Mutations in a nanobody designed against a turtle pyrin domain-containing protein

Target, a pyrin domain-containing protein from Cryptodira (possibly a single domain of it): MAKTLRDRLLDTIRELGESDLKMFKDKLNNFQPKPGFNSIRWGELERADAVEITRLLVNYYEQDYAVEVARKVLEDMDKKNLAHNLFQATEKGE

Starting nanobody, numbered sequentially along the chain rather than by an antibody scheme: QVQLVESGGGLVQAGGSLRLSCAASGSIRSILGMGWYRQAPGKERELVAAITSYGSTEYADSVKGRFTISRDNAKNTVYLQMNSLKPEDTAVYYCNFLVSYADDSEYYLYSYWGKGTPVTVSS

Folding the sequences together gives this model.
């Protein structure tokens, strides 16, 4: 069964260690989204675990844009392998 | 049913340029990203360049400054302009589309891959 977008976000964020997760939250809090979206406030991120961060991403940025936001934050942290994980997929059709 | 068709590869002398194209056939509703990967004999496939539907780009360090990825959303086409080519750029180049689709309130991610277009850079 194919993984949902939420599951892929969660799996990727779970790969972050404690210090990297703190950096992820900091960069996410300071991320400037495209017009029509708001930054996630620090009060929601400060004590969030990977599950809560995933929920916040999807709720604030919707499903498709949340993938782009997460990817940009990870690249800004120089976590290129993790940013790429969001694009690993089971092949579909021919 | 979606198929990706690469074109533009071939043989070129070091220092030369090539432009790769990849177009999708069939109906694609939501493309999150497009990319180019390459694989030389005996090596693992590696990312060359990627571009998201939101305009963000990523390049491998080895091609940064020499290669440019771009896209034409109206044609569901991605391009790779390869300048200042070196023999180490010799590989089969594959395009990749990352697609999302919704089914029963869930979103899913899938990749489509092209068949590959060979690029040979002679010294």
């Amino acid at each position: 069964m194919a993984k949902t977008l939420r599951d892929r976000l969660l799996d990727t964020i779970r790969e972050l260690g404690e210090s990297d997760l703190k950096m992820f939250k900091d960069k996410l809090n300071n991320f400037q989204p495209k017009p029509g979206f708001n930054s996630i406030r620090w009060g929601e991120l400060e004590r969030a675990d990977a599950v809560e961060i995933t929920r916040l991403l999807v709720n604030y940025y919707e499903q498709d844009y949340a993938v782009e936001v997460a990817r940009k934050v990870l690249e800004d942290m120089d976590k290129k392998n993790l940013a790429h994980n969001l694009f690993q997929a089971t092949e579909k059709g021919e | 049913q979606v198929q990706l068709v690469e074109s533009g590869g071939g043989l070129v002398q070091a220092g030369g340029s090539l432009r790769l194209s990849c177009a999708a056939s069939g109906s694609i509703r939501s493309i999150l990203g497009m990319g180019w990967y390459r694989q030389a004999p005996g090596k693992e496939r590696e990312l060359v360049a990627a571009i998201t539907s939101y305009g963000s780009t990523e390049y491998a360090d080895s091609v940064k400054g020499r290669f440019t990825i771009s896209r034409d959303n109206a044609k569901n086409t991605v391009y790779l302009q390869m300048n200042s080519l070196k023999p180490e750029d010799t590989a089969v180049y594959y395009c990749n589309f990352l697609v999302s689709y919704a089914d029963d309130s869930e979103y899913y991610l899938y990749s489509y891959w092209g068949k590959g277009t060979p690029v040979t850079v002679s010294s």

Every structure below, and every gain, loss or lack of change in binding, is a computed prediction rather than a measurement.

1. The first variant is L109I, in CDR3 of the nanobody, where leucine rests against target L5 and R8. The mutation is expected to reduce affinity. The model finds no reliable placement for the variant, so there are no new contacts to read. Isoleucine matches leucine in size and hydrophobicity but branches closer to the backbone, which suggests that shape matters here. The starting design remains the parent sequence.

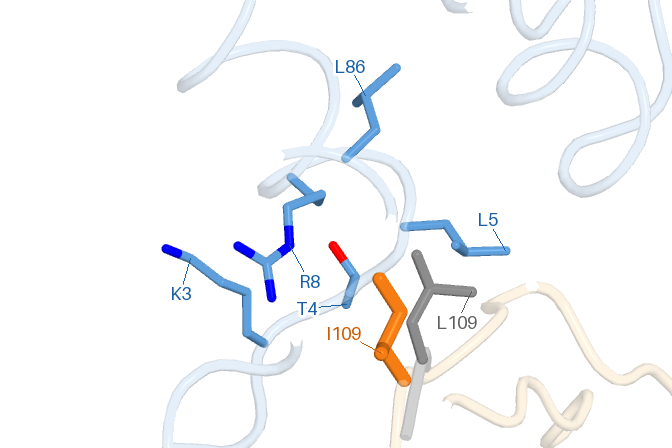
L109I beside target K3, T4, L5, R8 and L86, with the old side chain in gray, the new one in orange and target residues in blue. Each close-up shows one of several predicted models, with close polar atoms joined by dashes; the text goes by what most predictions agree on, which may be fewer bonds.

2. T57D places a negative charge in CDR2, at a threonine with no lasting contact to the target. Predicted affinity is essentially unchanged. The aspartate finds no steady partner either, so the position probably has little part in the interface. The mutation is not kept.

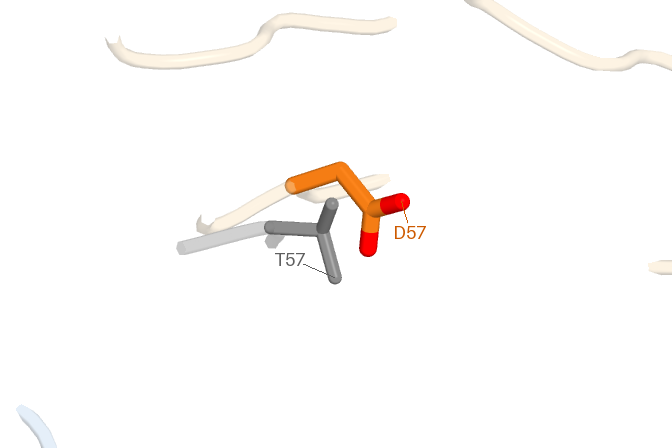
T57D, with no target residue near enough to be drawn.

3. L109W puts a large aromatic ring in place of the CDR3 leucine that lies on target L5 and R8. This is predicted to destabilize the complex severely, and again the binding mode cannot be modelled with confidence. Tryptophan may simply be too bulky for the space. Together with L109I, the result suggests that hydrophobicity alone is not enough at this position, and the parent sequence keeps its leucine.

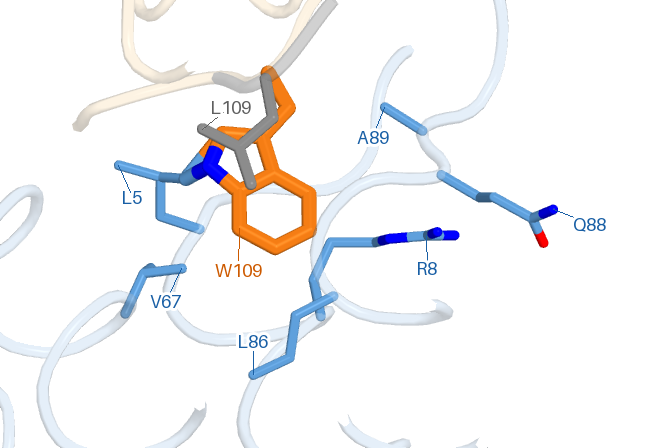
L109W with target L5, R8, V67, L86, Q88 and A89.

4. S56G removes a CDR2 hydroxyl that hydrogen bonds to target E68. By the model, the variant is about as likely to bind as the parent sequence. Glycine only grazes target E68 and R71. The serine's bond seems dispensable, perhaps because binder T52 also bonds to E68 in the parent sequence, or because water replaces an exposed hydrogen bond at little cost. Serine stays.

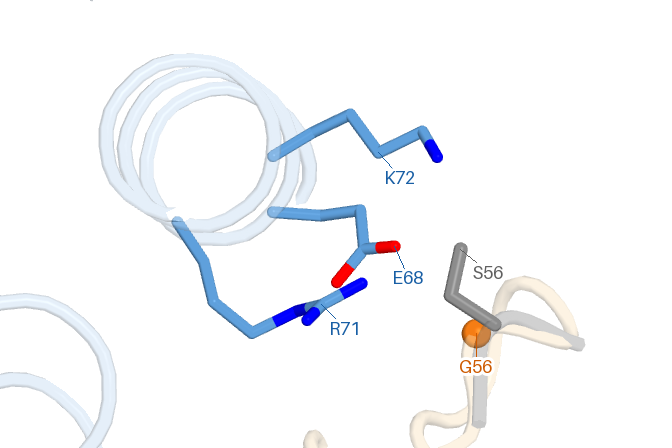
S56G near target E68, R71 and K72.

5. In S100V, a CDR3 serine that hydrogen bonds to target D64 becomes a small hydrophobic residue. The mutation is expected to enhance affinity. Valine packs against target L5, and the surrounding contacts rearrange. Binder R29 gains a salt bridge to target D64, binder L32 moves from D64 onto target E68 and F87, and binder Y37 loses its hydrogen bond and packing with target H84. The gain plausibly comes from covering nonpolar surface while D64 finds a charged partner, although these effects cannot be separated. S100V enters the parent sequence.

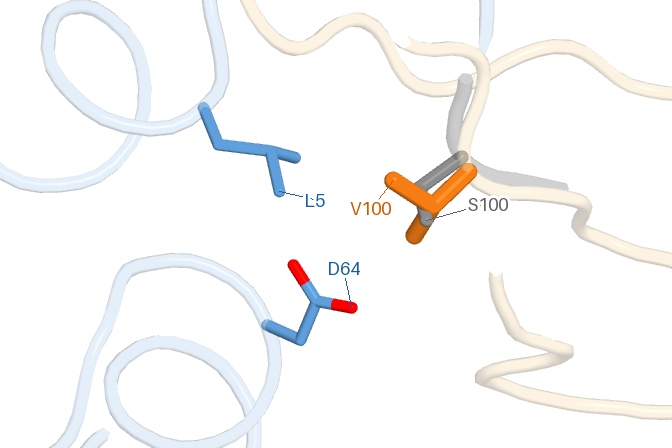
S100V with target L5 and D64.

6. E106D shortens a CDR3 glutamate that sits against target T4, while keeping its charge. The model predicts that this stabilizes the complex. Aspartate still packs on T4, and neighboring binder S105 gains a hydrogen bond to target Q63 that involves the backbone. The shorter side chain may let this stretch of the loop settle closer to the target. The parent sequence now carries S100V+E106D.

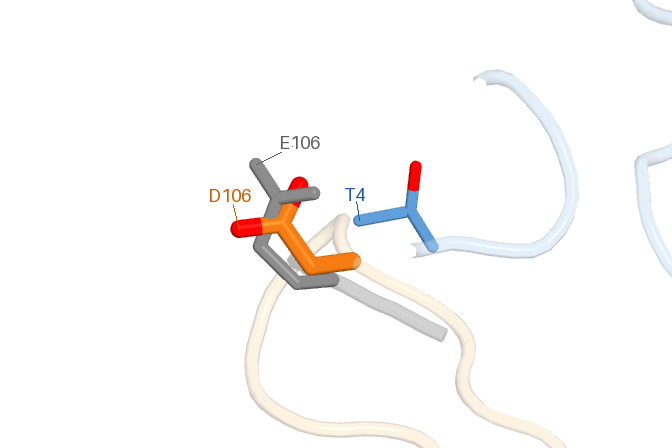
E106D next to target T4.

7. R29K exchanges one positive side chain for another in CDR1, where arginine forms salt bridges with target E62 and D64 and also packs on D64. The expected effect on affinity is neutral. Lysine holds the salt bridge to D64 but not the one to E62. A long cationic side chain that reaches this acidic patch appears to be sufficient, without arginine's broader guanidinium group. R29 is retained.

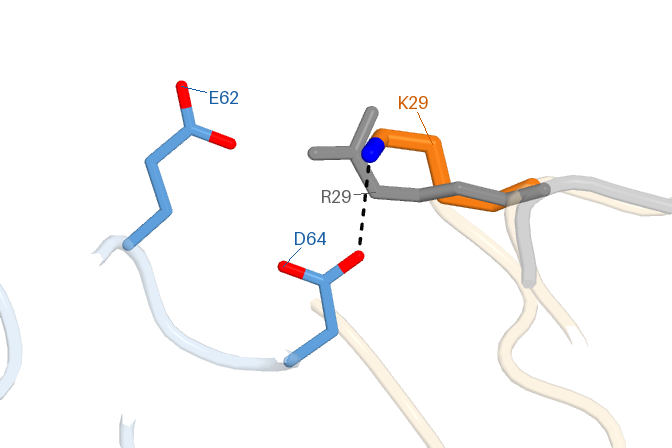
R29K with target E62 and D64.

8. R29N replaces the same arginine, the partner of target E62 and D64, with a short, uncharged amide. By the model, this variant is less likely to bind. Asparagine makes no persistent contact with the target. Since lysine is tolerated, the likely cause is the loss of positive charge and of the length needed to deliver it. The parent sequence is unchanged.

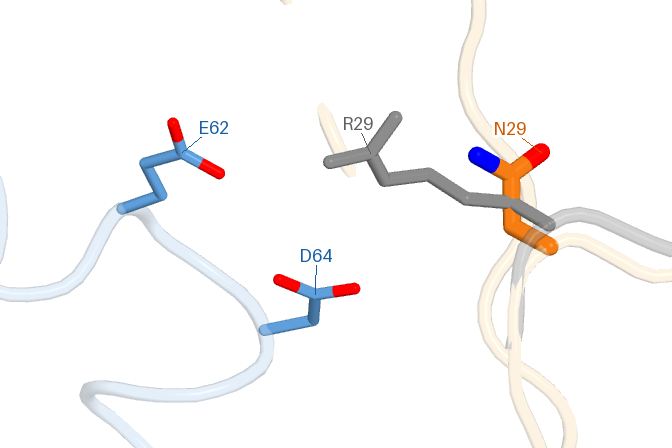
R29N with target E62 and D64.

9. L32H brings a polar ring into CDR1, at a leucine that packs against target E68 and F87. A large reduction in affinity is expected. Histidine nevertheless keeps that packing, adds packing on target D64, and hydrogen bonds to E68 and the D64 backbone. The contacts alone therefore do not explain the result. One possibility is that burying a polar ring beside F87 costs more in lost hydration than the new bonds repay. Leucine stays.

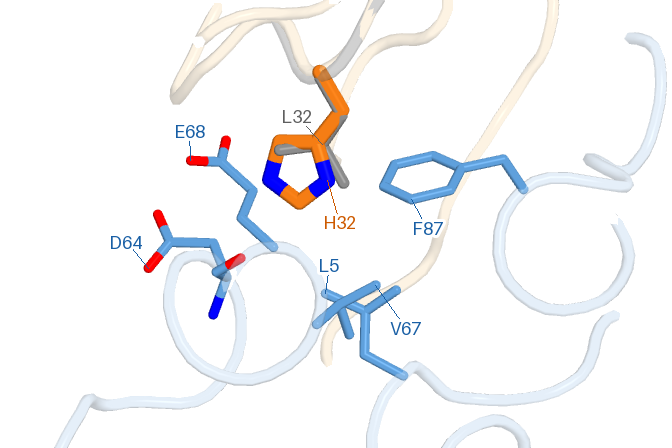
L32H among target L5, D64, V67, E68 and F87.

10. Y108H swaps one ring for a smaller one in CDR3, where tyrosine lies along A2, K3 and T4 at the target's N-terminus. The complex is predicted to be about as stable as before. Histidine still packs on T4, and it hydrogen bonds to the backbone of A2 and K3 instead of packing on them. Polar bonds seem to compensate for lost packing along this loop. The mutation is not carried forward.

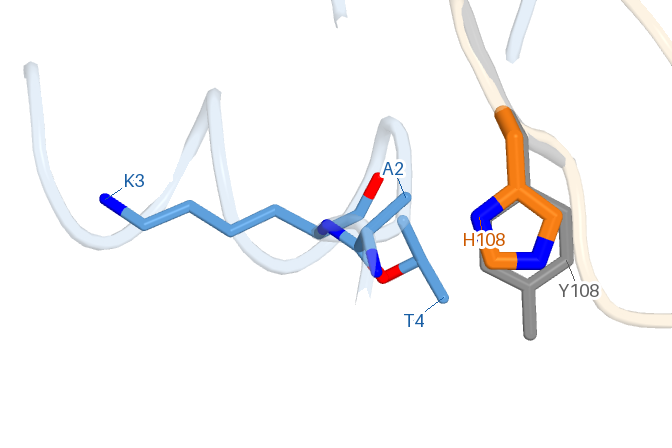
Y108H alongside target A2, K3 and T4.

11. T52W greatly enlarges a CDR2 threonine that, in the current parent sequence, only brushes target R71. The variant is much less likely to bind, by the model. Tryptophan packs on target R71 and F87, and binder S56 gains a hydrogen bond to R71. However, binder R29 loses its salt bridge to target D64, binder L32 leaves target E68, and binder S111 stops packing on target E91. Binder E58 also comes near the like charge of target E75. Such widespread changes suggest that the ring makes room for itself by pushing the nanobody out of position. T52 is kept.

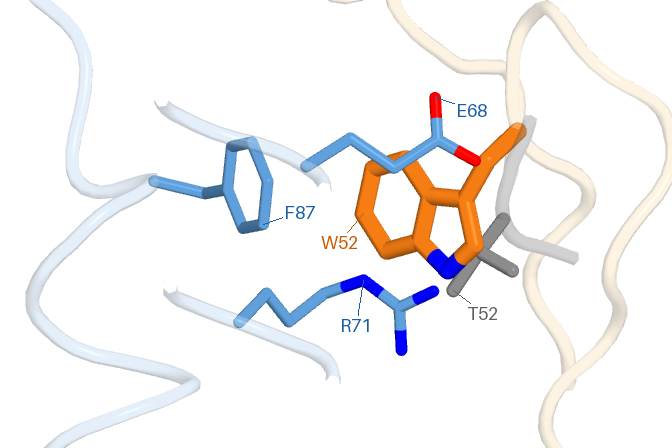
T52W with target E68, R71 and F87.

12. Y101L changes a CDR3 tyrosine that touches target K92 in the starting design but has no steady target contact in the current parent sequence. The mutation is predicted to stabilize the complex. Leucine makes no steady contact either, so direct interactions do not account for the gain. An effect on the conformation of CDR3 is possible. The parent sequence becomes S100V+Y101L+E106D.

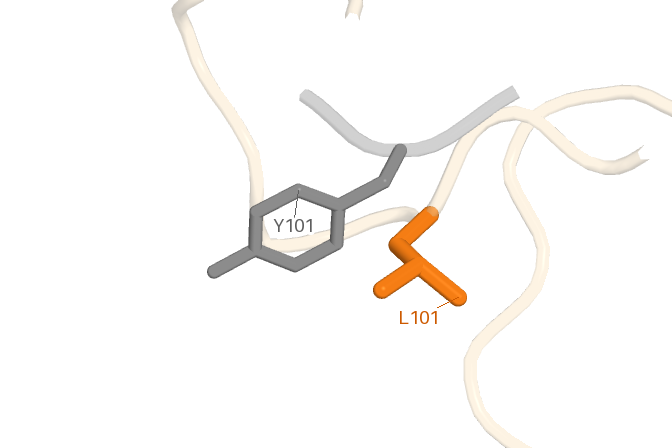
Y101L, with no target residue close enough to be shown.

13. D104E lengthens an acidic CDR3 side chain that has no lasting hold on the target. Affinity is expected to be enhanced. Glutamate likewise stays free of steady contacts, and the charge is the same, leaving no evident explanation at the interface. The two residues may differ in the loop shapes they favor. The parent sequence is now S100V+Y101L+D104E+E106D.

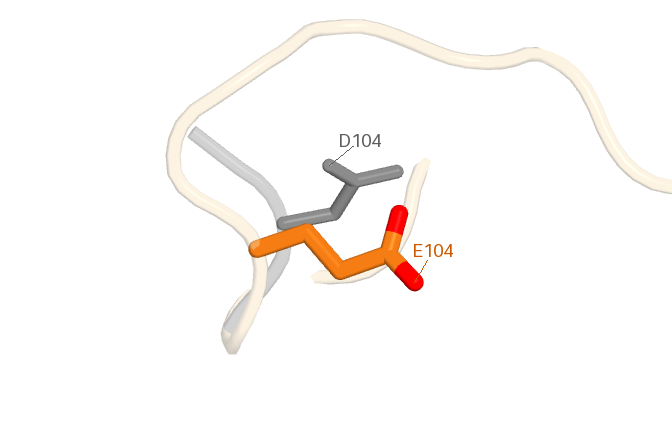
D104E, with no target residue within drawing range.

14. L109V shortens the CDR3 leucine, which now packs on target L5, F87 and A89 and shares a backbone hydrogen bond with target T90. The model predicts strong destabilization of the complex. The nanobody shifts, with valine packing on target L5 and R8 and bonding backbone to backbone with target K3. Binder L32 moves from target E68 to L5 and V67, and binder T52 meets target F87. Binder S30 loses its packing on target D64, and binder S53 its hydrogen bond to E68. With isoleucine and tryptophan also disfavored, leucine's particular length and branching probably help hold CDR3 in register. L109 stays.

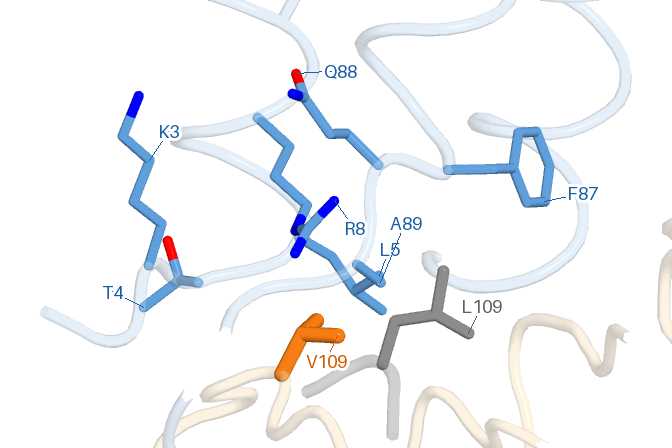
L109V with target K3, T4, L5, R8, F87, Q88 and A89.

15. R29Y substitutes an uncharged aromatic ring for the CDR1 arginine, which in this parent sequence makes only glancing contact with target E62 and D64. The mutation is expected to reduce affinity sharply. Tyrosine just skims D64. Elsewhere, binder Y54 loses its packing on target K72 and E75 and its hydrogen bond to E75, while binder V100 gains packing on target L5 and binder Y110 on target A2. The lysine and asparagine variants also point to a preference for positive charge, which can act without close contact. The size of this loss may additionally reflect the disturbance of CDR2. Arginine is retained.

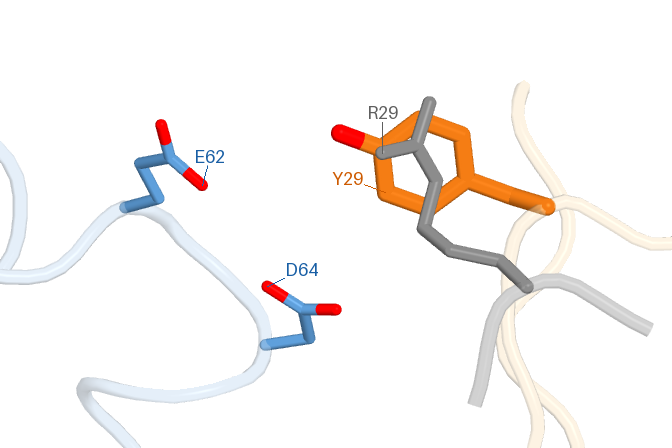
R29Y near target E62 and D64.

16. Y107K puts a flexible, positive side chain in CDR3, where tyrosine packs on target L5, Q63 and D64 and makes a backbone hydrogen bond with L5. By the model, binding becomes less likely. Lysine preserves the backbone bond and the packing on L5 and Q63, but loses D64 and forms no salt bridge with it. Binder S30, L109 and Y110 lose packing on target D64, L5 and T90 respectively, while binder R29 gains it on D64 and binder T52 on target F87. The flat ring probably supports the surrounding interface better than a flexible chain, even beside an acidic patch. Y107 stays.

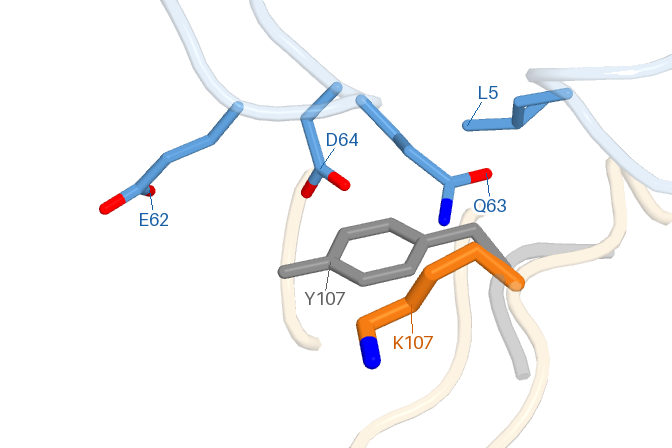
Y107K with target L5, E62, Q63 and D64.

17. S53G strips the side chain from a CDR2 serine that hydrogen bonds to target E68. No appreciable change in affinity is expected. Glycine makes only marginal contact with E68. As with S56G, a single serine bond to this glutamate appears to contribute little, and the parent sequence stands.

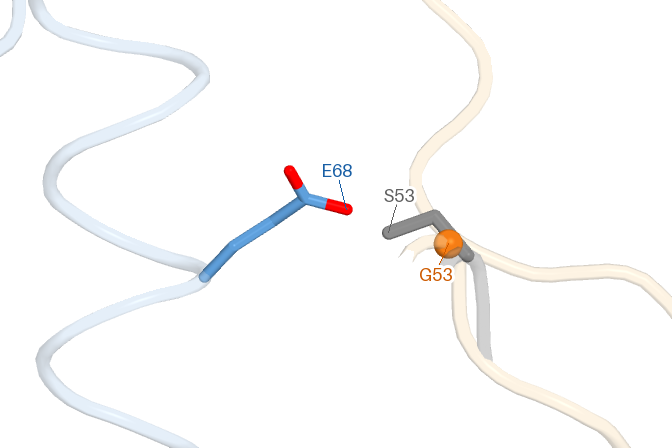
S53G beside target E68.

The best design overall is S100V+Y101L+D104E+E106D. By the model, it is far more likely to bind than the starting nanobody, and its interface is predicted with confidence.

Final nanobody: QVQLVESGGGLVQAGGSLRLSCAASGSIRSILGMGWYRQAPGKERELVAAITSYGSTEYADSVKGRFTISRDNAKNTVYLQMNSLKPEDTAVYYCNFLVVLADESDYYLYSYWGKGTPVTVSS

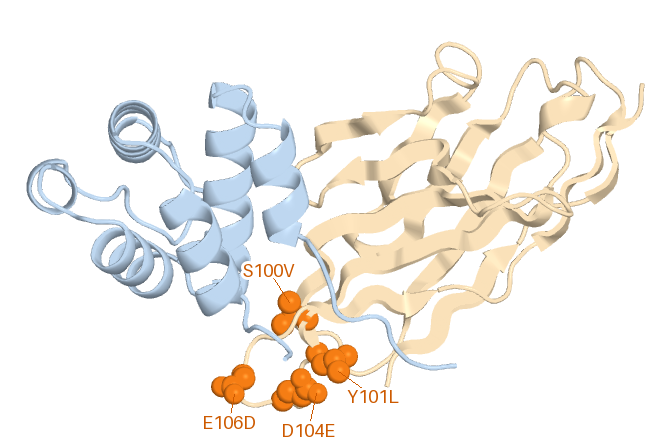
The whole final complex, with the target in pale blue, the nanobody in pale orange and the side chains that differ from the start as orange spheres.

Against this target, the predictions favor a CDR3 that engages both ends of the target chain. Binder Y107 bonds to the backbone of target L5, binder L109 to that of T90, and binder S111 to those of T90 and K92. Position 109 is best left as leucine, fitted against target L5, F87 and A89, and position 107 prefers tyrosine to lysine. Position 108, along the target's N-terminus, accepts tyrosine or histidine. Binder L98 on target F87, Y110 and Y112 on target K92, and W113 on target E91 extend the interface, but their importance is untested. Within CDR3 the model also prefers V100, L101, E104 and D106, although of these only D106 has a steady target contact in the final complex.

In CDR1, the predictions favor hydrophobic leucine at position 32, against target D64, E68 and F87, and arginine or lysine at position 29, near the target's acidic E62 and D64. In CDR2, binder Y54 lies across target E68, K72 and E75, while the serines at 53 and 56 and the threonine at 57 each tolerate the one change tried. The changes to avoid, by the model, are β-branched or bulky residues at 109, histidine at 32, a large ring at 52, loss of the ring at 107 and loss of the positive charge at 29.